The target was a Rieske domain-containing protein from Pseudomonadota.

Target sequence: MNTERLLCALDDLPDGGSRGMLREGLDDRLCVVRQGDDVFVWLNDCPHEHRPMEYRQDRFLSGDGRHIVCYAHSAHFDIRTGRCFAGPCIGQRLTKVPALVANGKVWIPVELPSIFD

Starting minibinder sequence: MERFIKLVDEYVEFIAEADPEMALSVRLGADDLLYMKKDGATKEEILDSIEGFVNSYLYKAFKKKLPEFSEEELKKEIFNTLAEAVQ

Predicted structure:
Amino acid sequence: MNTERLLCALDDLPDGGSRGMLREGLDDRLCVVRQGDDVFVWLNDCPHEHRPMEYRQDRFLSGDGRHIVCYAHSAHFDIRTGRCFAGPCIGQRLTKVPALVANGKVWIPVELPSIFD
Amino acid sequence: MERFIKLVDEYVEFIAEADPEMALSVRLGADDLLYMKKDGATKEEILDSIEGFVNSYLYKAFKKKLPEFSEEELKKEIFNTLAEAVQ
Repeated sequence: MNTERLLCALDDLPDGGSRGMLREGLDDRLCVVRQGDDVFVWLNDCPHEHRPMEYRQDRFLSGDGRHIVCYAHSAHFDIRTGRCFAGPCIGQRLTKVPALVANGKVWIPVELPSIFD
Repeated sequence: MERFIKLVDEYVEFIAEADPEMALSVRLGADDLLYMKKDGATKEEILDSIEGFVNSYLYKAFKKKLPEFSEEELKKEIFNTLAEAVQ
């Protein structure tokens, strides 16, 4: 019984960019950000009003690529910590999905965390 | 977009006395709108983002400077001004 699942290959992620994954209806469940060999995975759920963050598929970053942005209300989050530092929900955090990068692959838990946990 | 940038600069300056922490938030929110337009966002996508930006926090900064105006008056006036400027 596997407790982890393959999410993607590292090479599927644009270096310095973002991608949505695990699509449900019109929105992806995950916001995935790559910085070199590091991958940061967050639930696609802005803590402000619990809305998807991208204004267009795969568009999760600020124009300079330095912040995760919830485009519904212009909330800005630190990519590494998920902490909001600008906009309507300063001090709140995105919900982290633990990710393991090994052998050119990205793995996550089979059971995703809940925003209510 | 020169007019929009000038307007944002004026807003940031106006807000900074009352709420200097909010000045960063306003600057970054304006940068998001500029990026969306450069990235090919539709007029409706940009207007929806402006509405969210104004209604979620920008009006609050203005309320501190202009307490005689209602929240609804501020939301409406700020939205109309930014929507016109981003054209």

All structures, and the effects of every substitution, were inferred from computational predictions rather than measured.

The first variant combined S25Q in the binder's helix 2 with G52V in helix 3. S25 had hydrogen-bonded to the backbone of target G87, while G52 only grazed target A72 and H73. The pair was predicted to weaken binding, so the starting sequence remained the working design. Q25 bonded to the backbone of target H73 instead, and V52 pressed against target R51, A72 and H73. Binder D32, S56 and Y57 all lost some packing, suggesting that the added bulk shifted the fit, though neither substitution could be blamed alone.

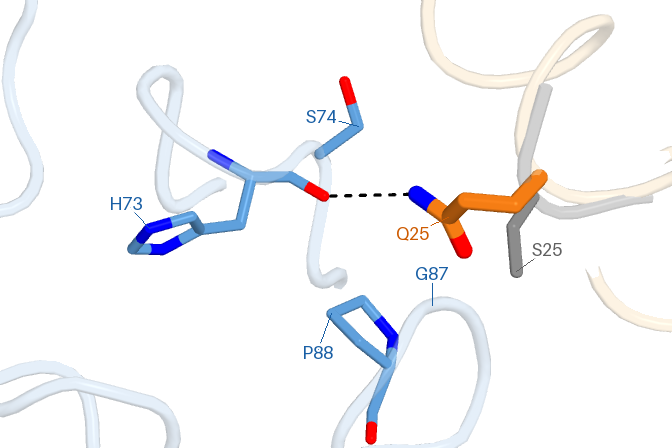
S25Q, with the old side chain in gray, the new one in orange, and target H73, S74, G87 and P88 in blue. The close-ups each come from a single predicted structure, whose polar contacts are dashed; the text goes by what most predictions agree on, which may be fewer bonds.

S56E replaced a helix 3 serine that rested against target H73 and P88. Predicted affinity was about the same, and the serine stayed. The glutamate lay against target H48 and H73 but came close to target E49, where repulsion between like charges may have offset any benefit of its longer reach.

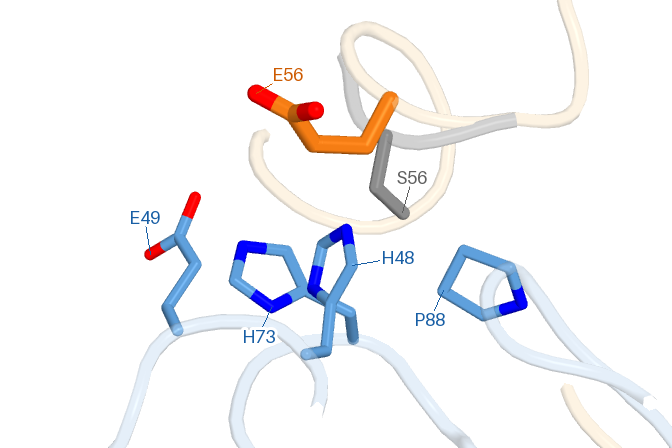
S56E with target H48, E49, H73 and P88.

S25F put an aromatic ring in place of the serine that bonded to the backbone of target G87. The variant was neither a better nor a poorer predicted binder and was set aside. The ring settled against target A86 and I90, plausibly trading a polar contact for nonpolar ones of similar worth. Binder S49 also picked up a hydrogen bond to the backbone of target Y71.

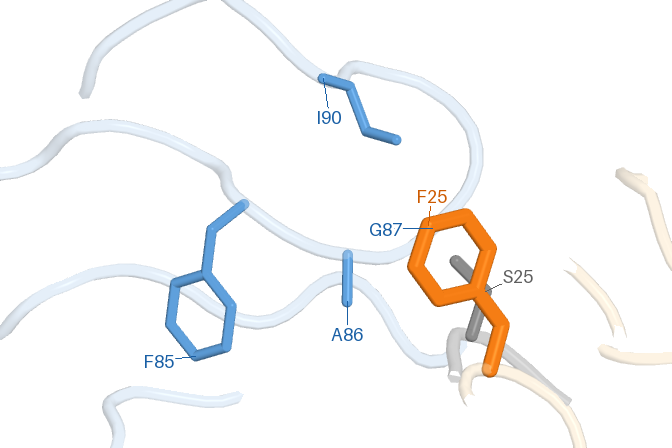
S25F with target F85, A86, G87 and I90.

S49T added a methyl group to a helix 3 residue in marginal contact with target Y71 and S74. It was predicted to stabilize the complex and entered the working design. T49 hydrogen-bonded to the backbone of target Y71. Serine had made that bond in some earlier variants without a net gain, so threonine's advantage may lie in its branched side chain holding the hydroxyl more steadily.

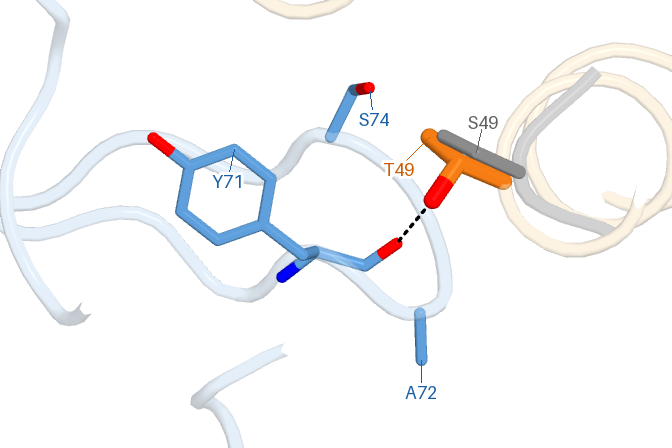
S49T with target Y71, A72 and S74.

R3E reversed the charge of a helix 1 residue that had no lasting contact with the target. Predicted binding held level, and the substitution was dropped. The glutamate also stayed clear of the target, probably too far away for its charge to matter.

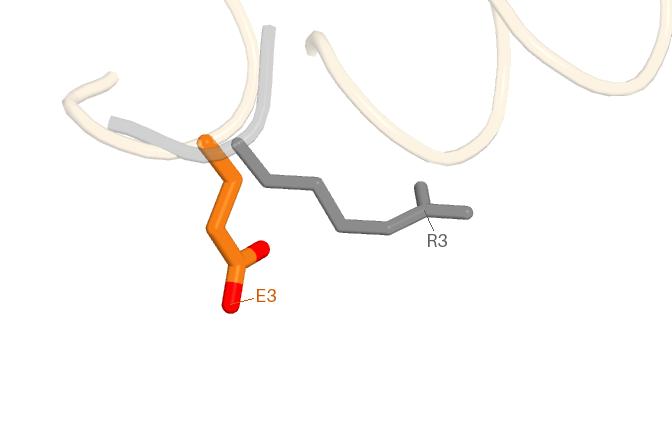
R3E, with no target residue near enough to draw.

G52H placed a bulky ring at the helix 3 glycine that skimmed target A72 and H73. The result was a predicted loss, and glycine was retained. H52 leaned on target H73, but binder T49 lost its bond to target Y71, and binder S56 came away from H73. The variant containing G52V had also lost that S56 contact, suggesting that a large side chain here kept the helix from seating closely.

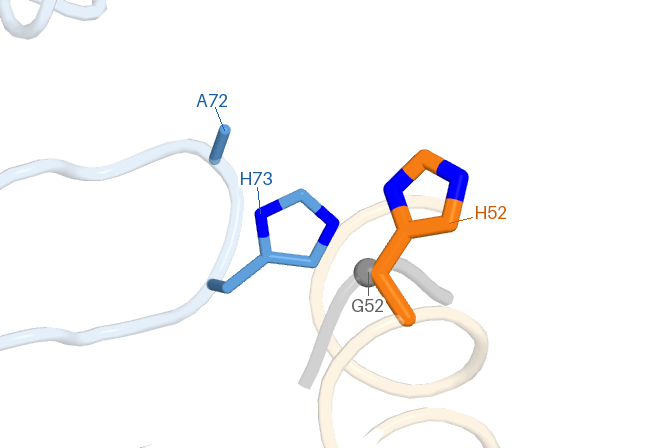
G52H with target A72 and H73.

M1P and D48N were made together. M1, at the binder's N-terminus, had no consistent target contact, and D48 in helix 3 just brushed target A72. Predicted affinity was higher, and both substitutions joined the working design. P1 remained off the interface and N48 touched A72 just as lightly, so the contacts neither explained the gain nor showed which substitution mattered.

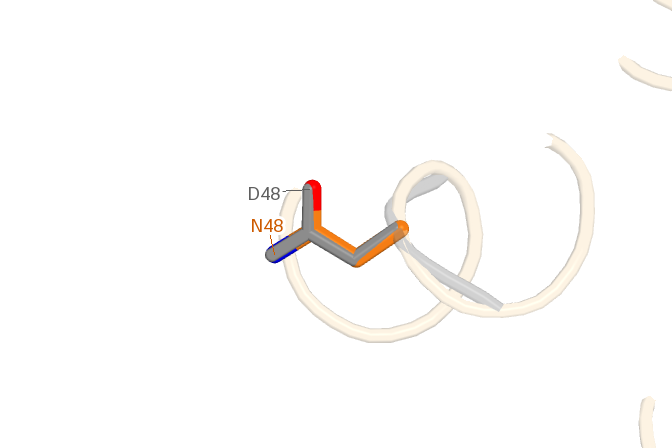
D48N, with no target residue within drawing range.

S56Q introduced a long, neutral amide where serine now lay against target H73. It made no appreciable difference to predicted binding and was not kept. The glutamine reached target H48 and hydrogen-bonded to target E49 but gave up H73, which looked like an even exchange.

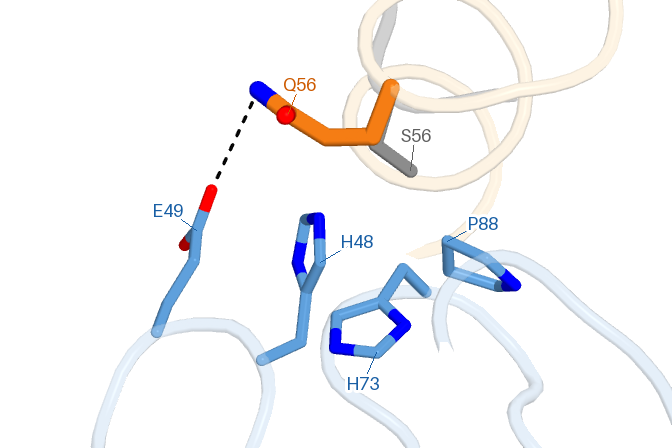
S56Q with target H48, E49, H73 and P88.

D32N removed the charge from a helix 2 aspartate that sat against target Y71 and H76 and hydrogen-bonded to target S74 and H76. This was predicted to destabilize the complex, so D32 stayed. The asparagine contacted target V69 and Y71 and still bonded to H76, but no longer to S74, whose backbone bonded to binder Y57. A carboxylate accepts hydrogen bonds through both oxygens, which probably suited this serine and histidine pair better than an amide did.

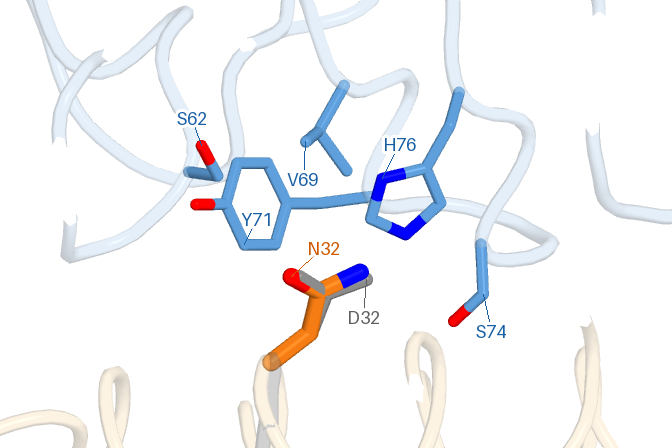
D32N with target S62, V69, Y71, S74 and H76.

A18G trimmed an alanine in the binder loop before helix 2, where it made no regular contact with the target. The variant was a better predicted binder and became the working design. Glycine made no such contact either, leaving the gain unexplained by the interface, although its backbone freedom might have eased the turn into the helix.

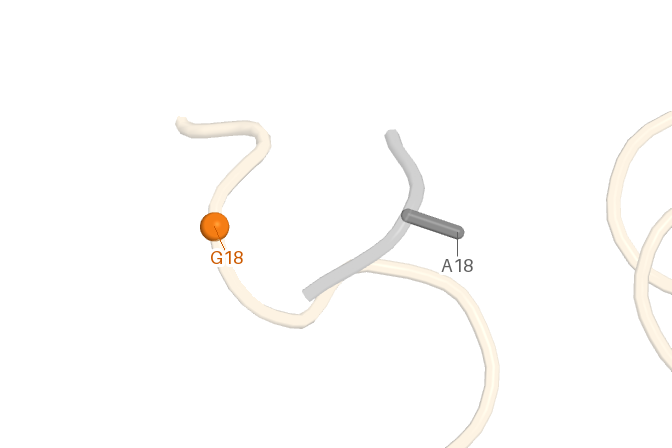
A18G, with no target residue close enough to show.

E45V replaced a helix 3 glutamate that lay against target Y55 and formed a salt bridge with target R56. Predicted affinity hardly moved, and E45 was retained. Valine preserved the Y55 contact, while binder D39 took up a salt bridge with R56, possibly compensating for the missing acid. Binder Y35 also shifted its packing from target Y71 to Y55.

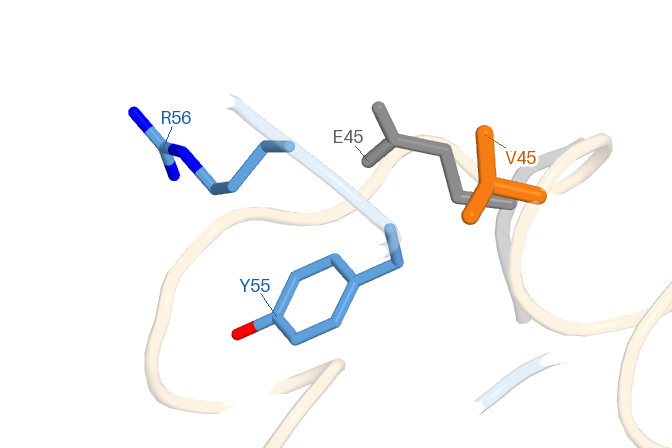
E45V with target Y55 and R56.

In the binder loop between helices 2 and 3, T42D changed a threonine that only glanced off target R56. There was no clear predicted gain or loss, and the working design stood. Despite its complementary charge, the aspartate engaged R56 no more closely and formed no salt bridge.

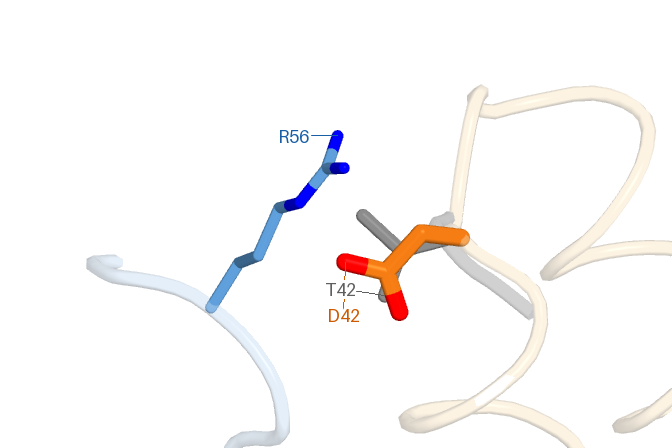
T42D with target R56.

F4L shrank a hydrophobic helix 1 residue with no persistent target contact. The complex was predicted to be about as stable as before, and F4 stayed. Leucine likewise lay outside the interface and presumably filled the ring's place in the binder adequately.

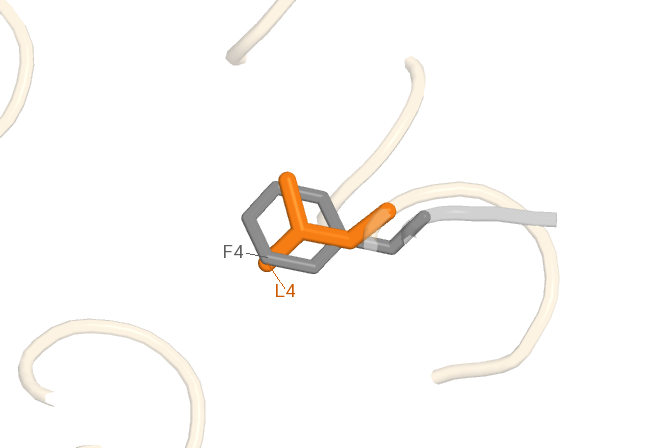
F4L, with no target residue near enough to appear.

D39L put a hydrophobic side chain at the end of helix 2. The aspartate had made a hydrogen bond to target Y55, a backbone hydrogen bond with target R56, and both packing and a salt bridge with target R59. The variant was a poorer predicted binder and was discarded. Leucine kept only the packing against R59. Binder A41 and E45 drew away from target Y55, and binder Y35 moved from target Y71 to S62. A bulky nonpolar group seemed to unsettle this whole patch, including the backbone bond.

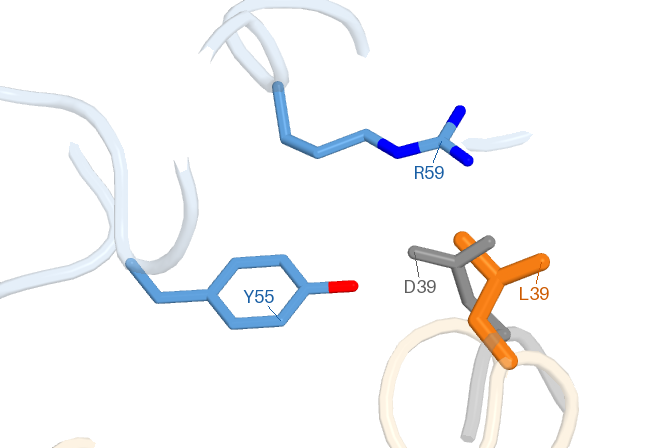
D39L with target Y55 and R59.

D39A and E45P together removed two binder acids, D39 facing target Y55, R56 and R59, and E45 facing Y55 and R56. Predicted affinity was essentially unchanged, and neither was adopted. P45 had no stable target contact, but A39 kept the backbone bond with R56. Binder Y35 gained packing against target Y55, as did binder T49 against target Y71. Set beside D39L, this suggested that the backbone bond and local fit mattered more than the salt bridges, although alanine was not tested alone.

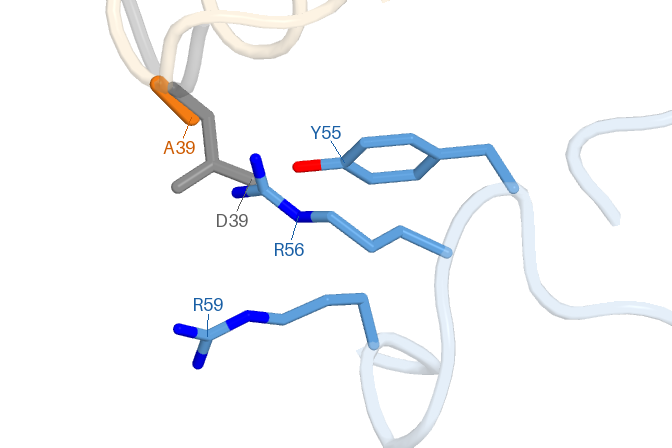
D39A with target Y55, R56 and R59.

E45D and F53G shortened two helix 3 residues. E45 had engaged target Y55 and R56, and F53 had covered target H73 and S74. The pair was predicted neither to strengthen nor to weaken binding and was left out. D45 barely reached Y55, and G53 made only faint contact with target A72 and H73. Binder D39 again formed a salt bridge with R56, perhaps standing in for E45, but no new contact explained why the ring was dispensable.

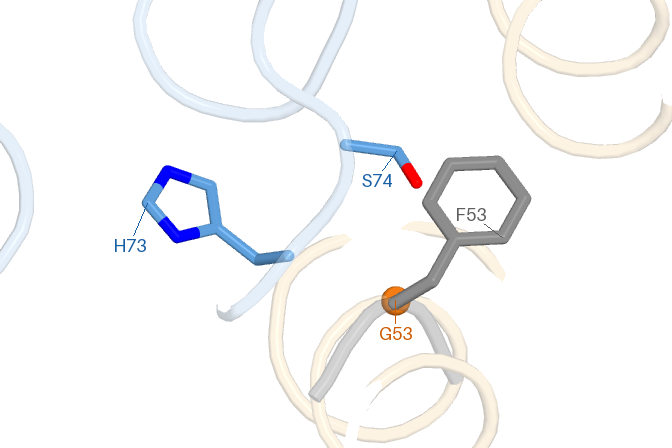
F53G with target H73 and S74.

S56D put a short acid in place of the serine lying against target H73 and P88. Predicted binding stayed much the same, so serine remained. The aspartate kept both contacts, added target H48 and hydrogen-bonded to H73. As with glutamate, the nearby negative charge of target E49 may have cancelled the benefit.

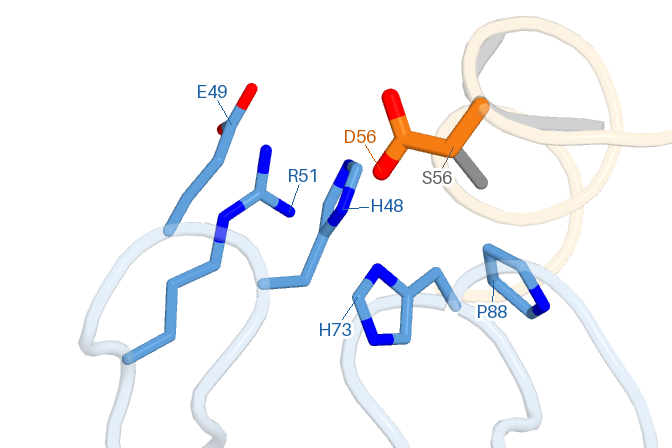
S56D with target H48, E49, R51, H73 and P88.

F53T exchanged the binder ring covering target H73 and S74 for a small polar side chain. The variant was a comparable predicted binder and was not carried forward. Threonine only grazed target A72, H73 and S74, supporting the inference that the ring's packing contributed little overall.

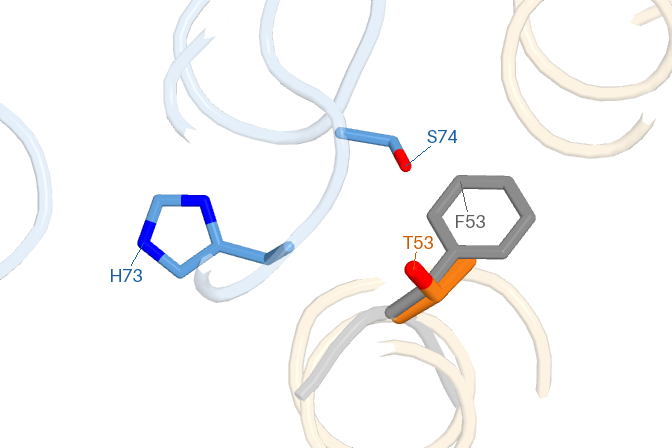
F53T with target H73 and S74.

T49N replaced the helix 3 threonine that hydrogen-bonded to the backbone of target Y71. Predicted affinity was similar, and the working design kept T49. Asparagine preserved that bond and added another to target S74, which apparently brought no further advantage.

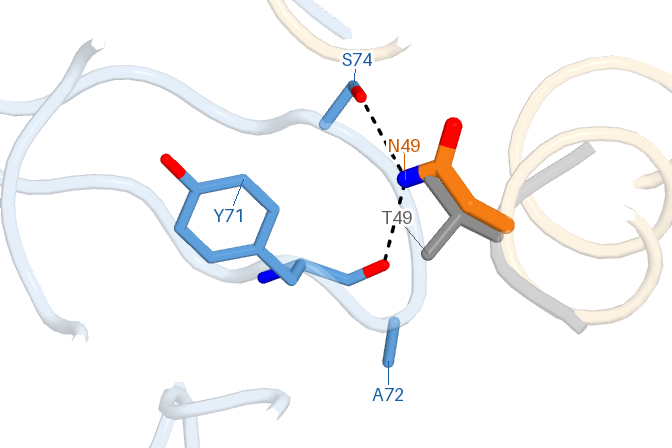
T49N with target Y71, A72 and S74.

The best design overall carried M1P, A18G, D48N and S49T. It was a far better predicted binder than the starting design, and its interface was modelled with confidence.

Final sequence: PERFIKLVDEYVEFIAEGDPEMALSVRLGADDLLYMKKDGATKEEILNTIEGFVNSYLYKAFKKKLPEFSEEELKKEIFNTLAEAVQ

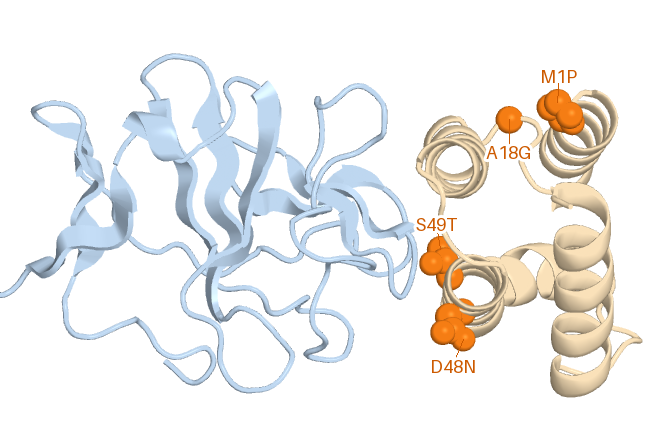
The final complex, with the target in pale blue, the binder in pale orange and the side chains that differ from the start as orange spheres.

The predictions favored a binder that laid helices 2 and 3 closely against the target's loops and strands. On helix 2, they preferred aspartate over asparagine at position 32, bonding to target S74 and H76. Around it, binder L28, Y35 and M36 supplied nonpolar and aromatic packing against target H67, H76, Y71 and Y55, while binder E21, L24 and Y57 met the target stretch from F85 to I90. Those packing positions were never varied, so their roles rested on modelled contacts alone. Binder position 25 accepted either a hydrogen-bonding serine or a phenylalanine.

On helix 3, the predictions favored threonine or asparagine at position 49, bonding to the backbone of target Y71, and glycine at 52. Binder positions 45, 53 and 56 were tolerant, and neither acids nor an amide at 56 improved on serine. Binder G18 and the P1 and N48 pair were favored for reasons the contacts did not reveal.

Binder position 39 appeared to need a compact residue that preserved the backbone bond with target R56. The changes to avoid, as predicted, were a bulky hydrophobic group there, loss of the carboxylate at 32, and a large side chain at 52.